User: The target is a ribosomal subunit interface protein from Actinomycetes.

Target sequence: MDIHIRTDNNVDITAQLRERIEGDVVNTLDRFSDHLTRLDVSFRNESAGRETADDIRCMVEARPAGQEPVTVTASTGRIATAFSEALNKLDTLLTHKFGRLDDKDSRETIRGR

Starting nanobody, numbered sequentially along the chain: QVQLVESGGGLVQAGGSLRLSCTASGRTSSIYLMAWFRQAPGKERDRVSAIFMRSGFTWYHDSVKGRFTISRDNAKNTVYLQMNSLKPEDTAVYYCAAAEKLRSFSEKGFEYWGQGTQVTVSS

Predicted structure:
């Protein structure tokens, strides 16, 4: 599973926060890593859009092997909170998609891939 | 460019403890994270724990949380794995690995590897 983090010009992420984000992704989604080829985390400031002022939008896109991408979003006033909410949404969605780890890894795994 | 040397493996009774060490040499300033992997006979190489060298953020596989602790000594370019409450299921060759950036958390994402150290936990 390859992990990519992106920001637009209006969002600053410190090296420490980047490491925290990367660690949280691994800690939360590692059980799905055999099913995913790529994970993209992106942040943007929604201050000029339809969102409330100073909202940070976090989008997390997961790419299952041989399947359509799965995308979640969360918007809050803080980068860390937006990320945590988006990550939790993705964890729930992937759990439903792939089922419980113990039995559904066996059923959902494509052998020889 | 980077060489990793593990030490501290051995034979221990169930419930016992061991401390693994991994010392990096060469272009150590380029290392972003270090990790421990393990491979049991007949199994694939599994992630055990990792540490980000700049922040000290740590990660643990669920099977070792609360029993294993990864730590670092940047002055010595050394990473430790303290293994407590060892079980026979922890028996494996333990490998130290290093990466210059986080592209993948699987073994494919790590450029540098040690030779491995055997840990055997008897019942």
């Amino acid at each position: 599973m390859d992990i990519h983090i992106r920001t637009d010009n209006n969002v600053d992420i410190t090296a420490q926060l980047r490491e925290r984000i990367e660690g949280d992704v691994v800690n939360t989604l590692d059980r799905f890593s055999d099913h995913l080829t790529r994970l993209d985390v992106s942040f943007r400031n929604e201050s000029a859009g339809r969102e409330t002022a100073d909202d940070i939008r976090c989008m997390v896109e997961a790419r299952p092997a041989g399947q359509e991408p799965v995308t979640v979003t969360a918007s809050t006033g803080r980068i860390a909170t937006a990320f945590s909410e988006a990550l939790n949404k993705l964890d729930t969605l992937l759990t439903h998609k792939f089922g419980r780890l113990d039995d559904k890894d066996s059923r959902e795994t494509i052998r020889g891939r | 460019q980077v060489q990793l040397v593990e030490s501290g493996g051995g034979l221990v009774q169930a419930g016992g403890s061991l401390r693994l060490s991994c010392t990096a040499s060469g272009r150590t300033s380029s290392i972003y994270l270090m990790a421990w992997f393990r491979q049991a006979p007949g199994k694939e190489r599994d992630r055990v724990s990792a540490i980000f060298m700049r922040s000290g953020f740590t990660w643990y596989h669920d099977s070792v949380k609360g029993r294993f602790t990864i730590s670092r000594d940047n002055a010595k370019n050394t990473v430790y794995l303290q293994m407590n409450s060892l079980k026979p299921e922890d028996t494996a060759v333990y490998y130290c690995a290093a990466a210059e950036k986080l592209r993948s958390f699987s073994e494919k994402g790590f450029e540098y590897w040690g030779q491995g150290t055997q840990v055997t936990v008897s019942s």

Every structure and outcome here reflects a computer prediction of the interface rather than a laboratory measurement.

How does the nanobody mutation T58G fare?

Advisor: T58G ranks about the same, so the starting design remains the template, the best design so far. Neither threonine nor glycine at this CDR2 position makes steady contact with the target. The pose does shift, and CDR3 loses its hydrogen bonds to the backbone of target M1 and I3, at no apparent cost.

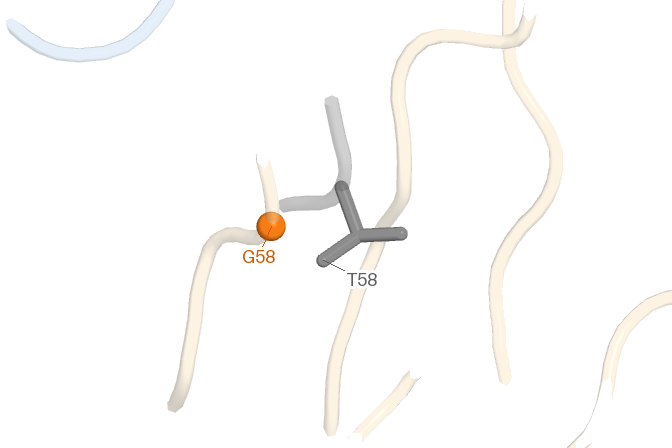
T58G, with the old side chain in gray and the new residue in orange; target residues are blue in close-ups, but none is near enough to appear here. Each close-up shows one of several predicted models, with close polar atoms joined by dashes; the description keeps to bonds found in a majority of the models.

User: What about F57R+T58G?

Advisor: This mutant outperforms the template in silico and takes its place. In CDR2, F57 rests against R20 and G23 of a target helix. Arginine keeps the G23 contact, hydrogen-bonds to the R20 backbone and forms a salt bridge with target D24. Binder R54 also gains contact with target Q16, and binder F105 with target M1. Since T58G alone is neutral, the new charge pairing is a likely source of the gain.

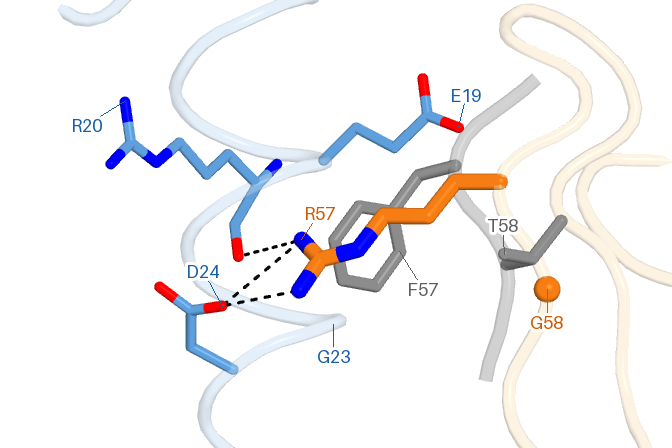
F57R+T58G beside target E19, R20, G23 and D24.

User: How does R54F+L102V compare?

Advisor: It ranks far worse and is dropped. In the template, R54 in CDR2 touches target Q16 and forms a salt bridge with E19, while L102 in CDR3 nestles against target I3, E22 and V26. The mutant cannot be placed reliably on the target. Losing the charge, shortening the hydrophobic side chain, or both could be responsible.

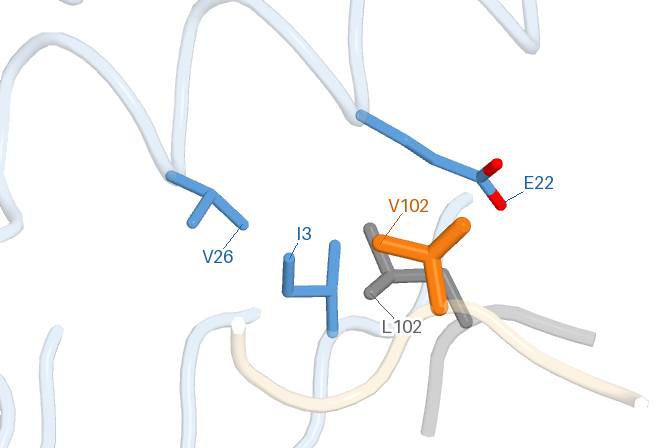
The L102V mutation near target I3, E22 and V26.

User: What does S104K do?

Advisor: S104K is predicted to improve binding and joins the template. This CDR3 serine hydrogen-bonds to the backbone of target M1, whereas lysine lies against target D2 and forms a salt bridge with it. Reaching that acidic side chain seems to outweigh the contacts that binder F105 loses with target M1 and I3.

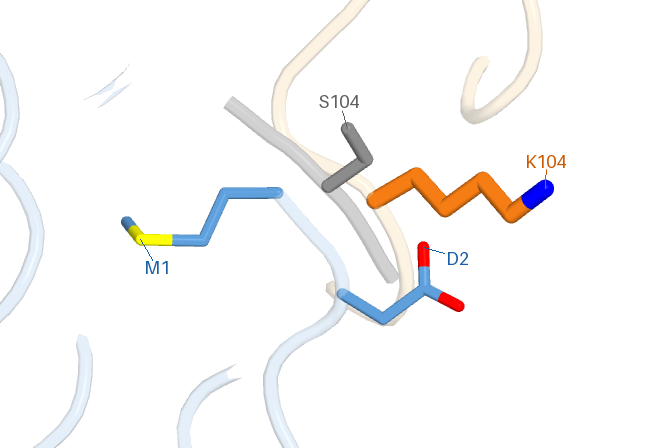
S104K alongside target M1 and D2.

User: And L102Y?

Advisor: L102Y underperforms by a wide margin in silico, so leucine stays. L102 fits between I3 on the target's strand and E22 on its helix. With tyrosine, no dependable pose emerges, perhaps because the rigid, bulkier ring does not fit that space.

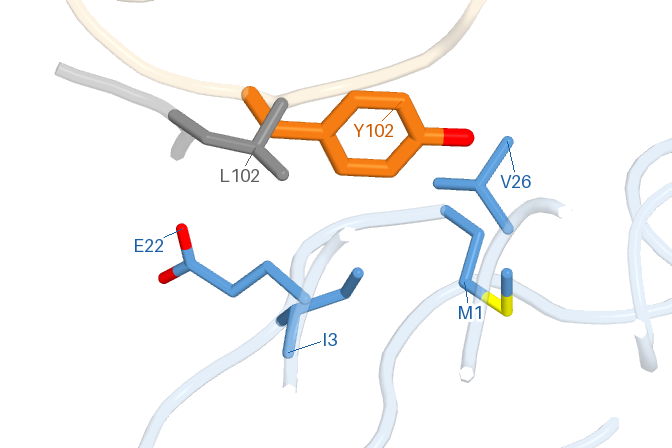
L102Y with target M1, I3, E22 and V26.

User: What about L102E at the same position?

Advisor: It ranks far worse than the template. Leucine's packing against target I3 and E22 gives way to an uncertain binding mode. Glutamate would put a negative charge next to both a hydrophobic residue and an acidic one, which is plausibly a poor match.

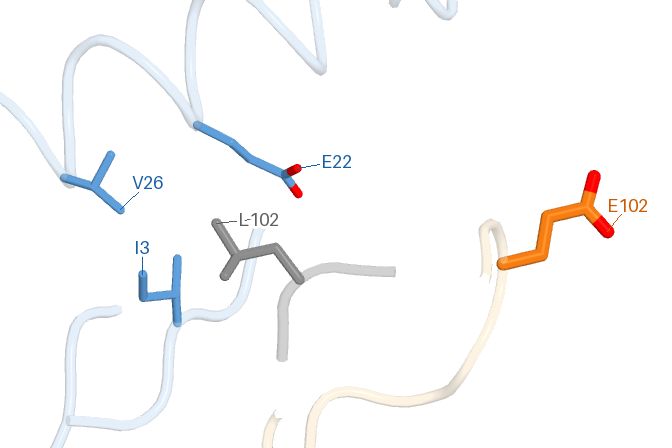
L102E laid onto the template's pose, near target I3, E22 and V26.

User: How does S55Y+K104S fare?

Advisor: The pair is predicted to impair binding severely, and neither mutation is kept. S55 in CDR2 hydrogen-bonds to target E19 through both backbone and side chain. Tyrosine keeps only the backbone bond and leans on target A15, Q16 and E19. Meanwhile, K104S trades the salt bridge with target D2 for a hydrogen bond to D30. The pose shifts, and binder Y32 loses its packing against target E19 and E22. Either mutation could contribute.

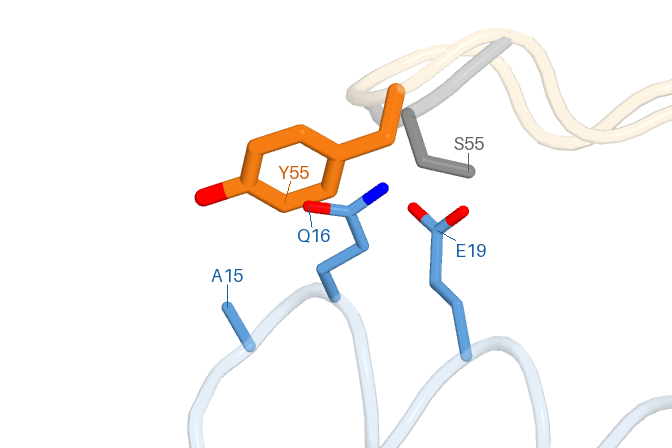
S55Y near target A15, Q16 and E19, with the old binder laid onto the new pose.

User: What happens with F52N+R103I?

Advisor: This mutant ranks far worse, leaving the template unchanged. F52 in CDR2 covers target E19 and G23, and R103 in CDR3 pairs backbone to backbone with target I3. Asparagine removes an aromatic surface and isoleucine might alter the loop's shape, but there is no trustworthy pose, and the two effects cannot be separated.

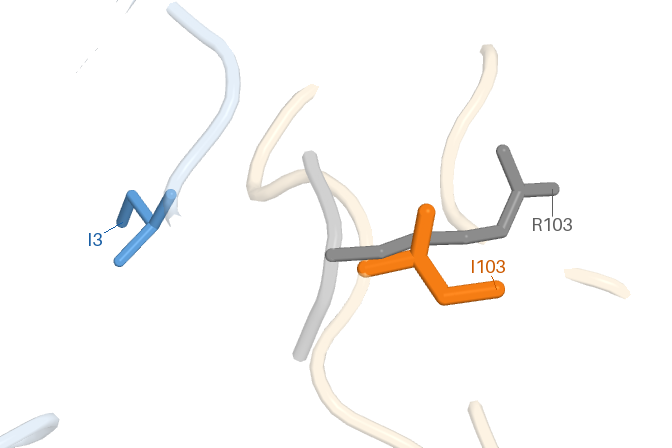
R103I laid onto the template's pose, beside target I3.

User: And R57Y?

Advisor: In silico, R57Y greatly underperforms, so arginine stays. R57 lies against target G23 and forms a salt bridge with D24, while tyrosine touches target R20 instead. Farther away, CDR3 loses its backbone bond to target I3 and its salt bridge with D2. Both aromatic residues tried at 57 trail arginine, suggesting that a positive charge facing D24 matters.

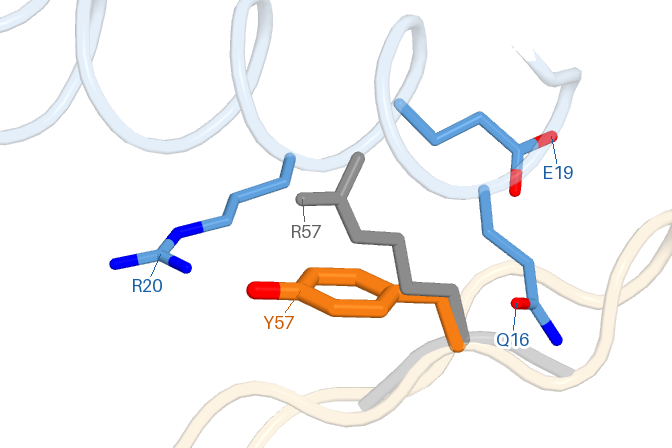
R57Y near target Q16, E19 and R20, with the old binder laid onto the new pose.

User: How does S55T compare?

Advisor: S55T ranks far worse and is set aside. Threonine keeps serine's hydrogen bonds to target E19 and also presses against that residue, so the local contacts do not explain the result. Elsewhere, framework R47 loses its hydrogen bond to target S33, and binder R103 its backbone bond to target I3.

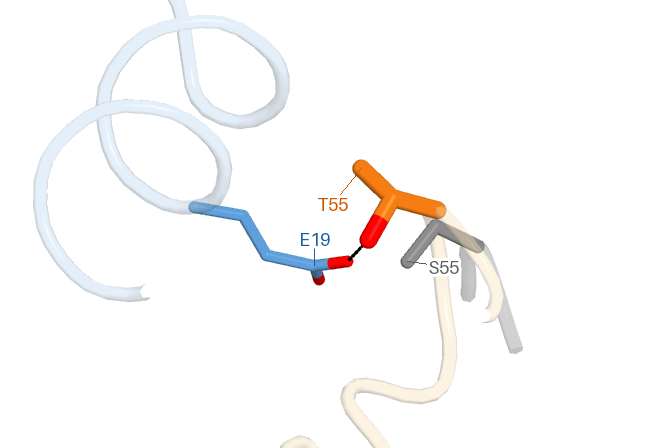
S55T next to target E19.

User: What about G58R+L102K?

Advisor: These mutations are predicted to impair binding sharply, and the template stands. Binder G58 only grazes target N27, while binder L102 sits against target I3 and E22. The mutant has no convincing placement. The other results at 102 cast suspicion on the lysine, though a bulky arginine replacing glycine could also hurt.

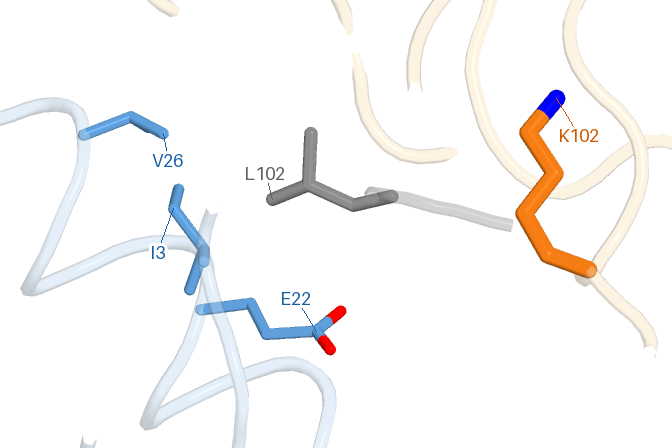
L102K laid onto the template's pose, near target I3, E22 and V26.

User: What does F105T do?

Advisor: F105T ranks better and becomes part of the template. In CDR3, F105 rests on target V26 and D30. Threonine instead hydrogen-bonds to the backbone of target M1 through both its own backbone and its hydroxyl. Securing the end of the target chain may be worth more than the aromatic packing, even though binder R47 also loses its bond to target S33 and binder W59 its contact with target N27.

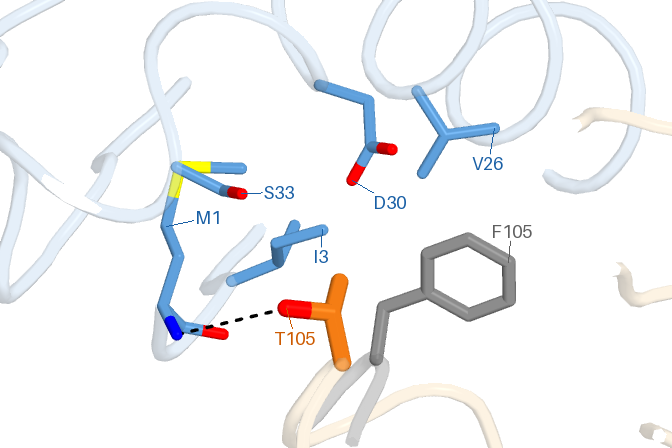
F105T with target M1, I3, V26, D30 and S33.

User: How does Y32L fare?

Advisor: It underperforms heavily in silico and is not kept. Y32 in CDR1 lies across target E19 and E22 and hydrogen-bonds to E22. Leucine has neither the flat ring nor the hydroxyl, which may be why the mutant finds no reliable pose.

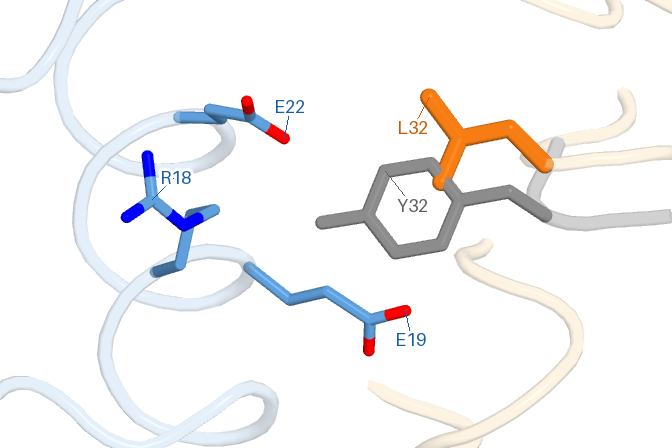
Y32L beside target R18, E19 and E22.

User: And Y32R?

Advisor: Y32R also ranks far worse, so tyrosine stays. Arginine could in principle pair with target E19 or E22, the acidic residues that tyrosine touches, but the predicted complex is too uncertain to show any such contact. A complementary charge apparently cannot replace tyrosine's shape and hydrogen bond.

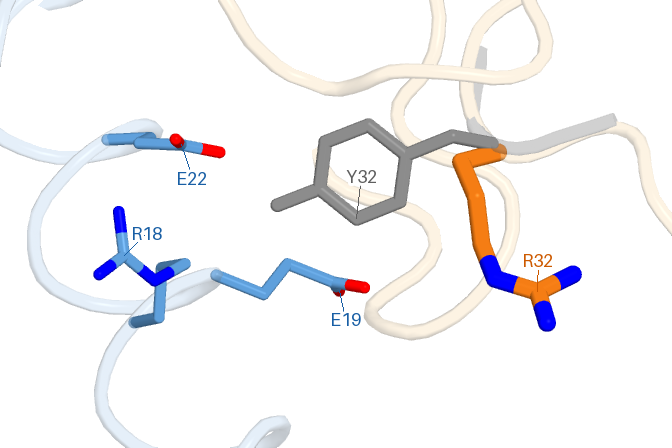
Y32R laid onto the template's pose, near target R18, E19 and E22.

User: What happens with F52L?

Advisor: F52L is predicted to impair binding greatly, and the template keeps phenylalanine. That ring now spans target E19, E22, G23 and V26, whereas leucine reaches only E19. Binder W59 regains contact with target N27, but this does not compensate. Because G23 has no side chain, it probably leaves a shallow hollow that a broad ring fills better.

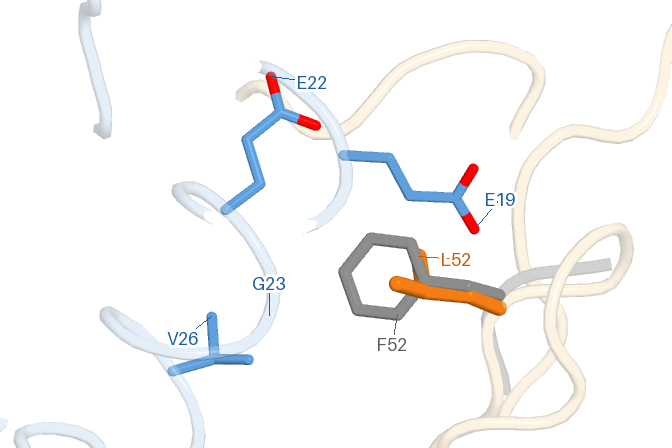
F52L facing target E19, E22, G23 and V26.

User: What about Y32I?

Advisor: Compared with the template, Y32I ranks far worse. Tyrosine's contacts with target E19 and E22 again give way to an unresolved pose. Like leucine, isoleucine offers hydrophobic bulk without a ring or hydroxyl, and that seems insufficient here.

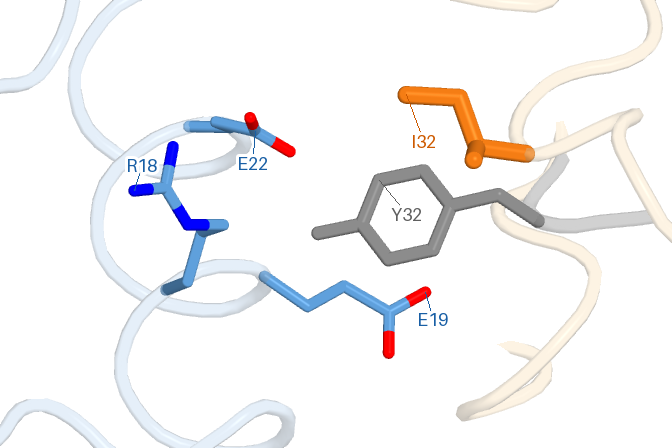
Y32I with target R18, E19 and E22.

User: How does R54S+W59F compare?

Advisor: It underperforms in silico and is dropped. Binder R54 now only brushes target A15, Q16 and E19, and serine just skims E19. In CDR2, W59 covers target V26 and D30, while phenylalanine contacts G23, V26 and N27. The smaller ring's loss of D30 may matter, but so may the loss of a positive charge near E19.

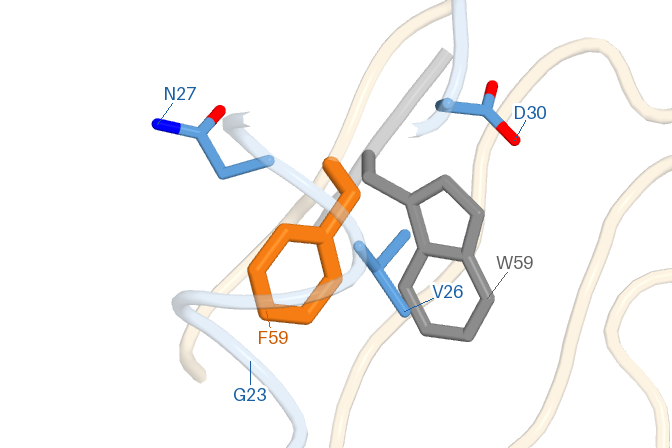
W59F near target G23, V26, N27 and D30.

User: And Y32S+W59Y?

Advisor: This mutant ranks far worse, so the template holds. Serine at 32 scarcely reaches target E19 and lacks the hydrogen bond to E22. Tyrosine at 59 touches target G23 and N27 in place of V26 and D30. The pose shifts, and binder R57 loses its packing against target G23 and D24. The result fits the other mutations at 32, although W59Y may share the blame.

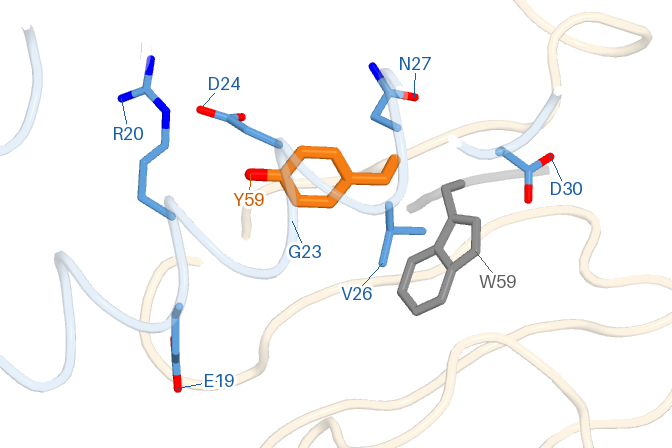
W59Y with target E19, R20, G23, D24, V26, N27 and D30.

User: Which design is best overall?

Advisor: The template carrying F57R+T58G+S104K+F105T. It ranks far better than the starting nanobody, and its interface is predicted with confidence.

Final sequence: QVQLVESGGGLVQAGGSLRLSCTASGRTSSIYLMAWFRQAPGKERDRVSAIFMRSGRGWYHDSVKGRFTISRDNAKNTVYLQMNSLKPEDTAVYYCAAAEKLRKTSEKGFEYWGQGTQVTVSS

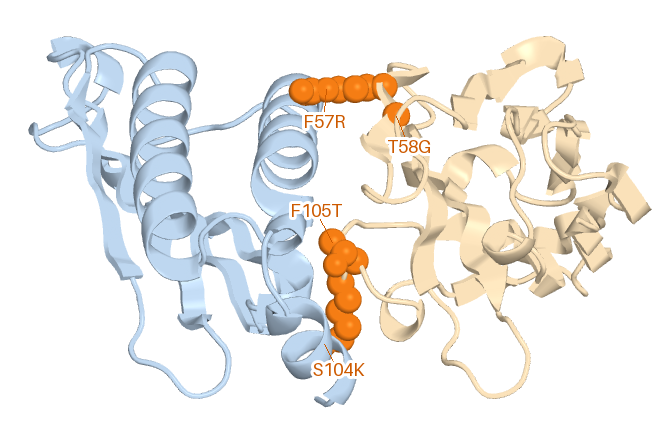
The whole final complex, with the target in pale blue, the binder in pale orange and the side chains that differ from the start as orange spheres.

User: What does this target want from a binder?

Advisor: The predictions favor a binder that holds both the target's helical surface from E19 to D30 and its N-terminal segment from M1 to I3.

Along the helix, they favor aromatic side chains at binder Y32, for packing and a hydrogen bond to target E22, and at F52, over target G23. Binder W59 against target V26 and D30 also appears useful, though it is only changed in double mutants. The small, polar binder S55 suits target E19. Positive charges meet the other acidic residues: binder R57 with target D24, framework R47 with target D30, and binder K104 with target D2.

At the N-terminal segment, they favor leucine at binder position 102, between target I3 and E22, a backbone bond from binder R103 to target I3, and a small hydrogen-bonding threonine at 105 for target M1.

The changes to avoid, by these predictions, are replacing the ring at 32 or 52, enlarging serine at 55, giving up the positive charge at 57 or 104, and putting a charged or aromatic side chain at 102.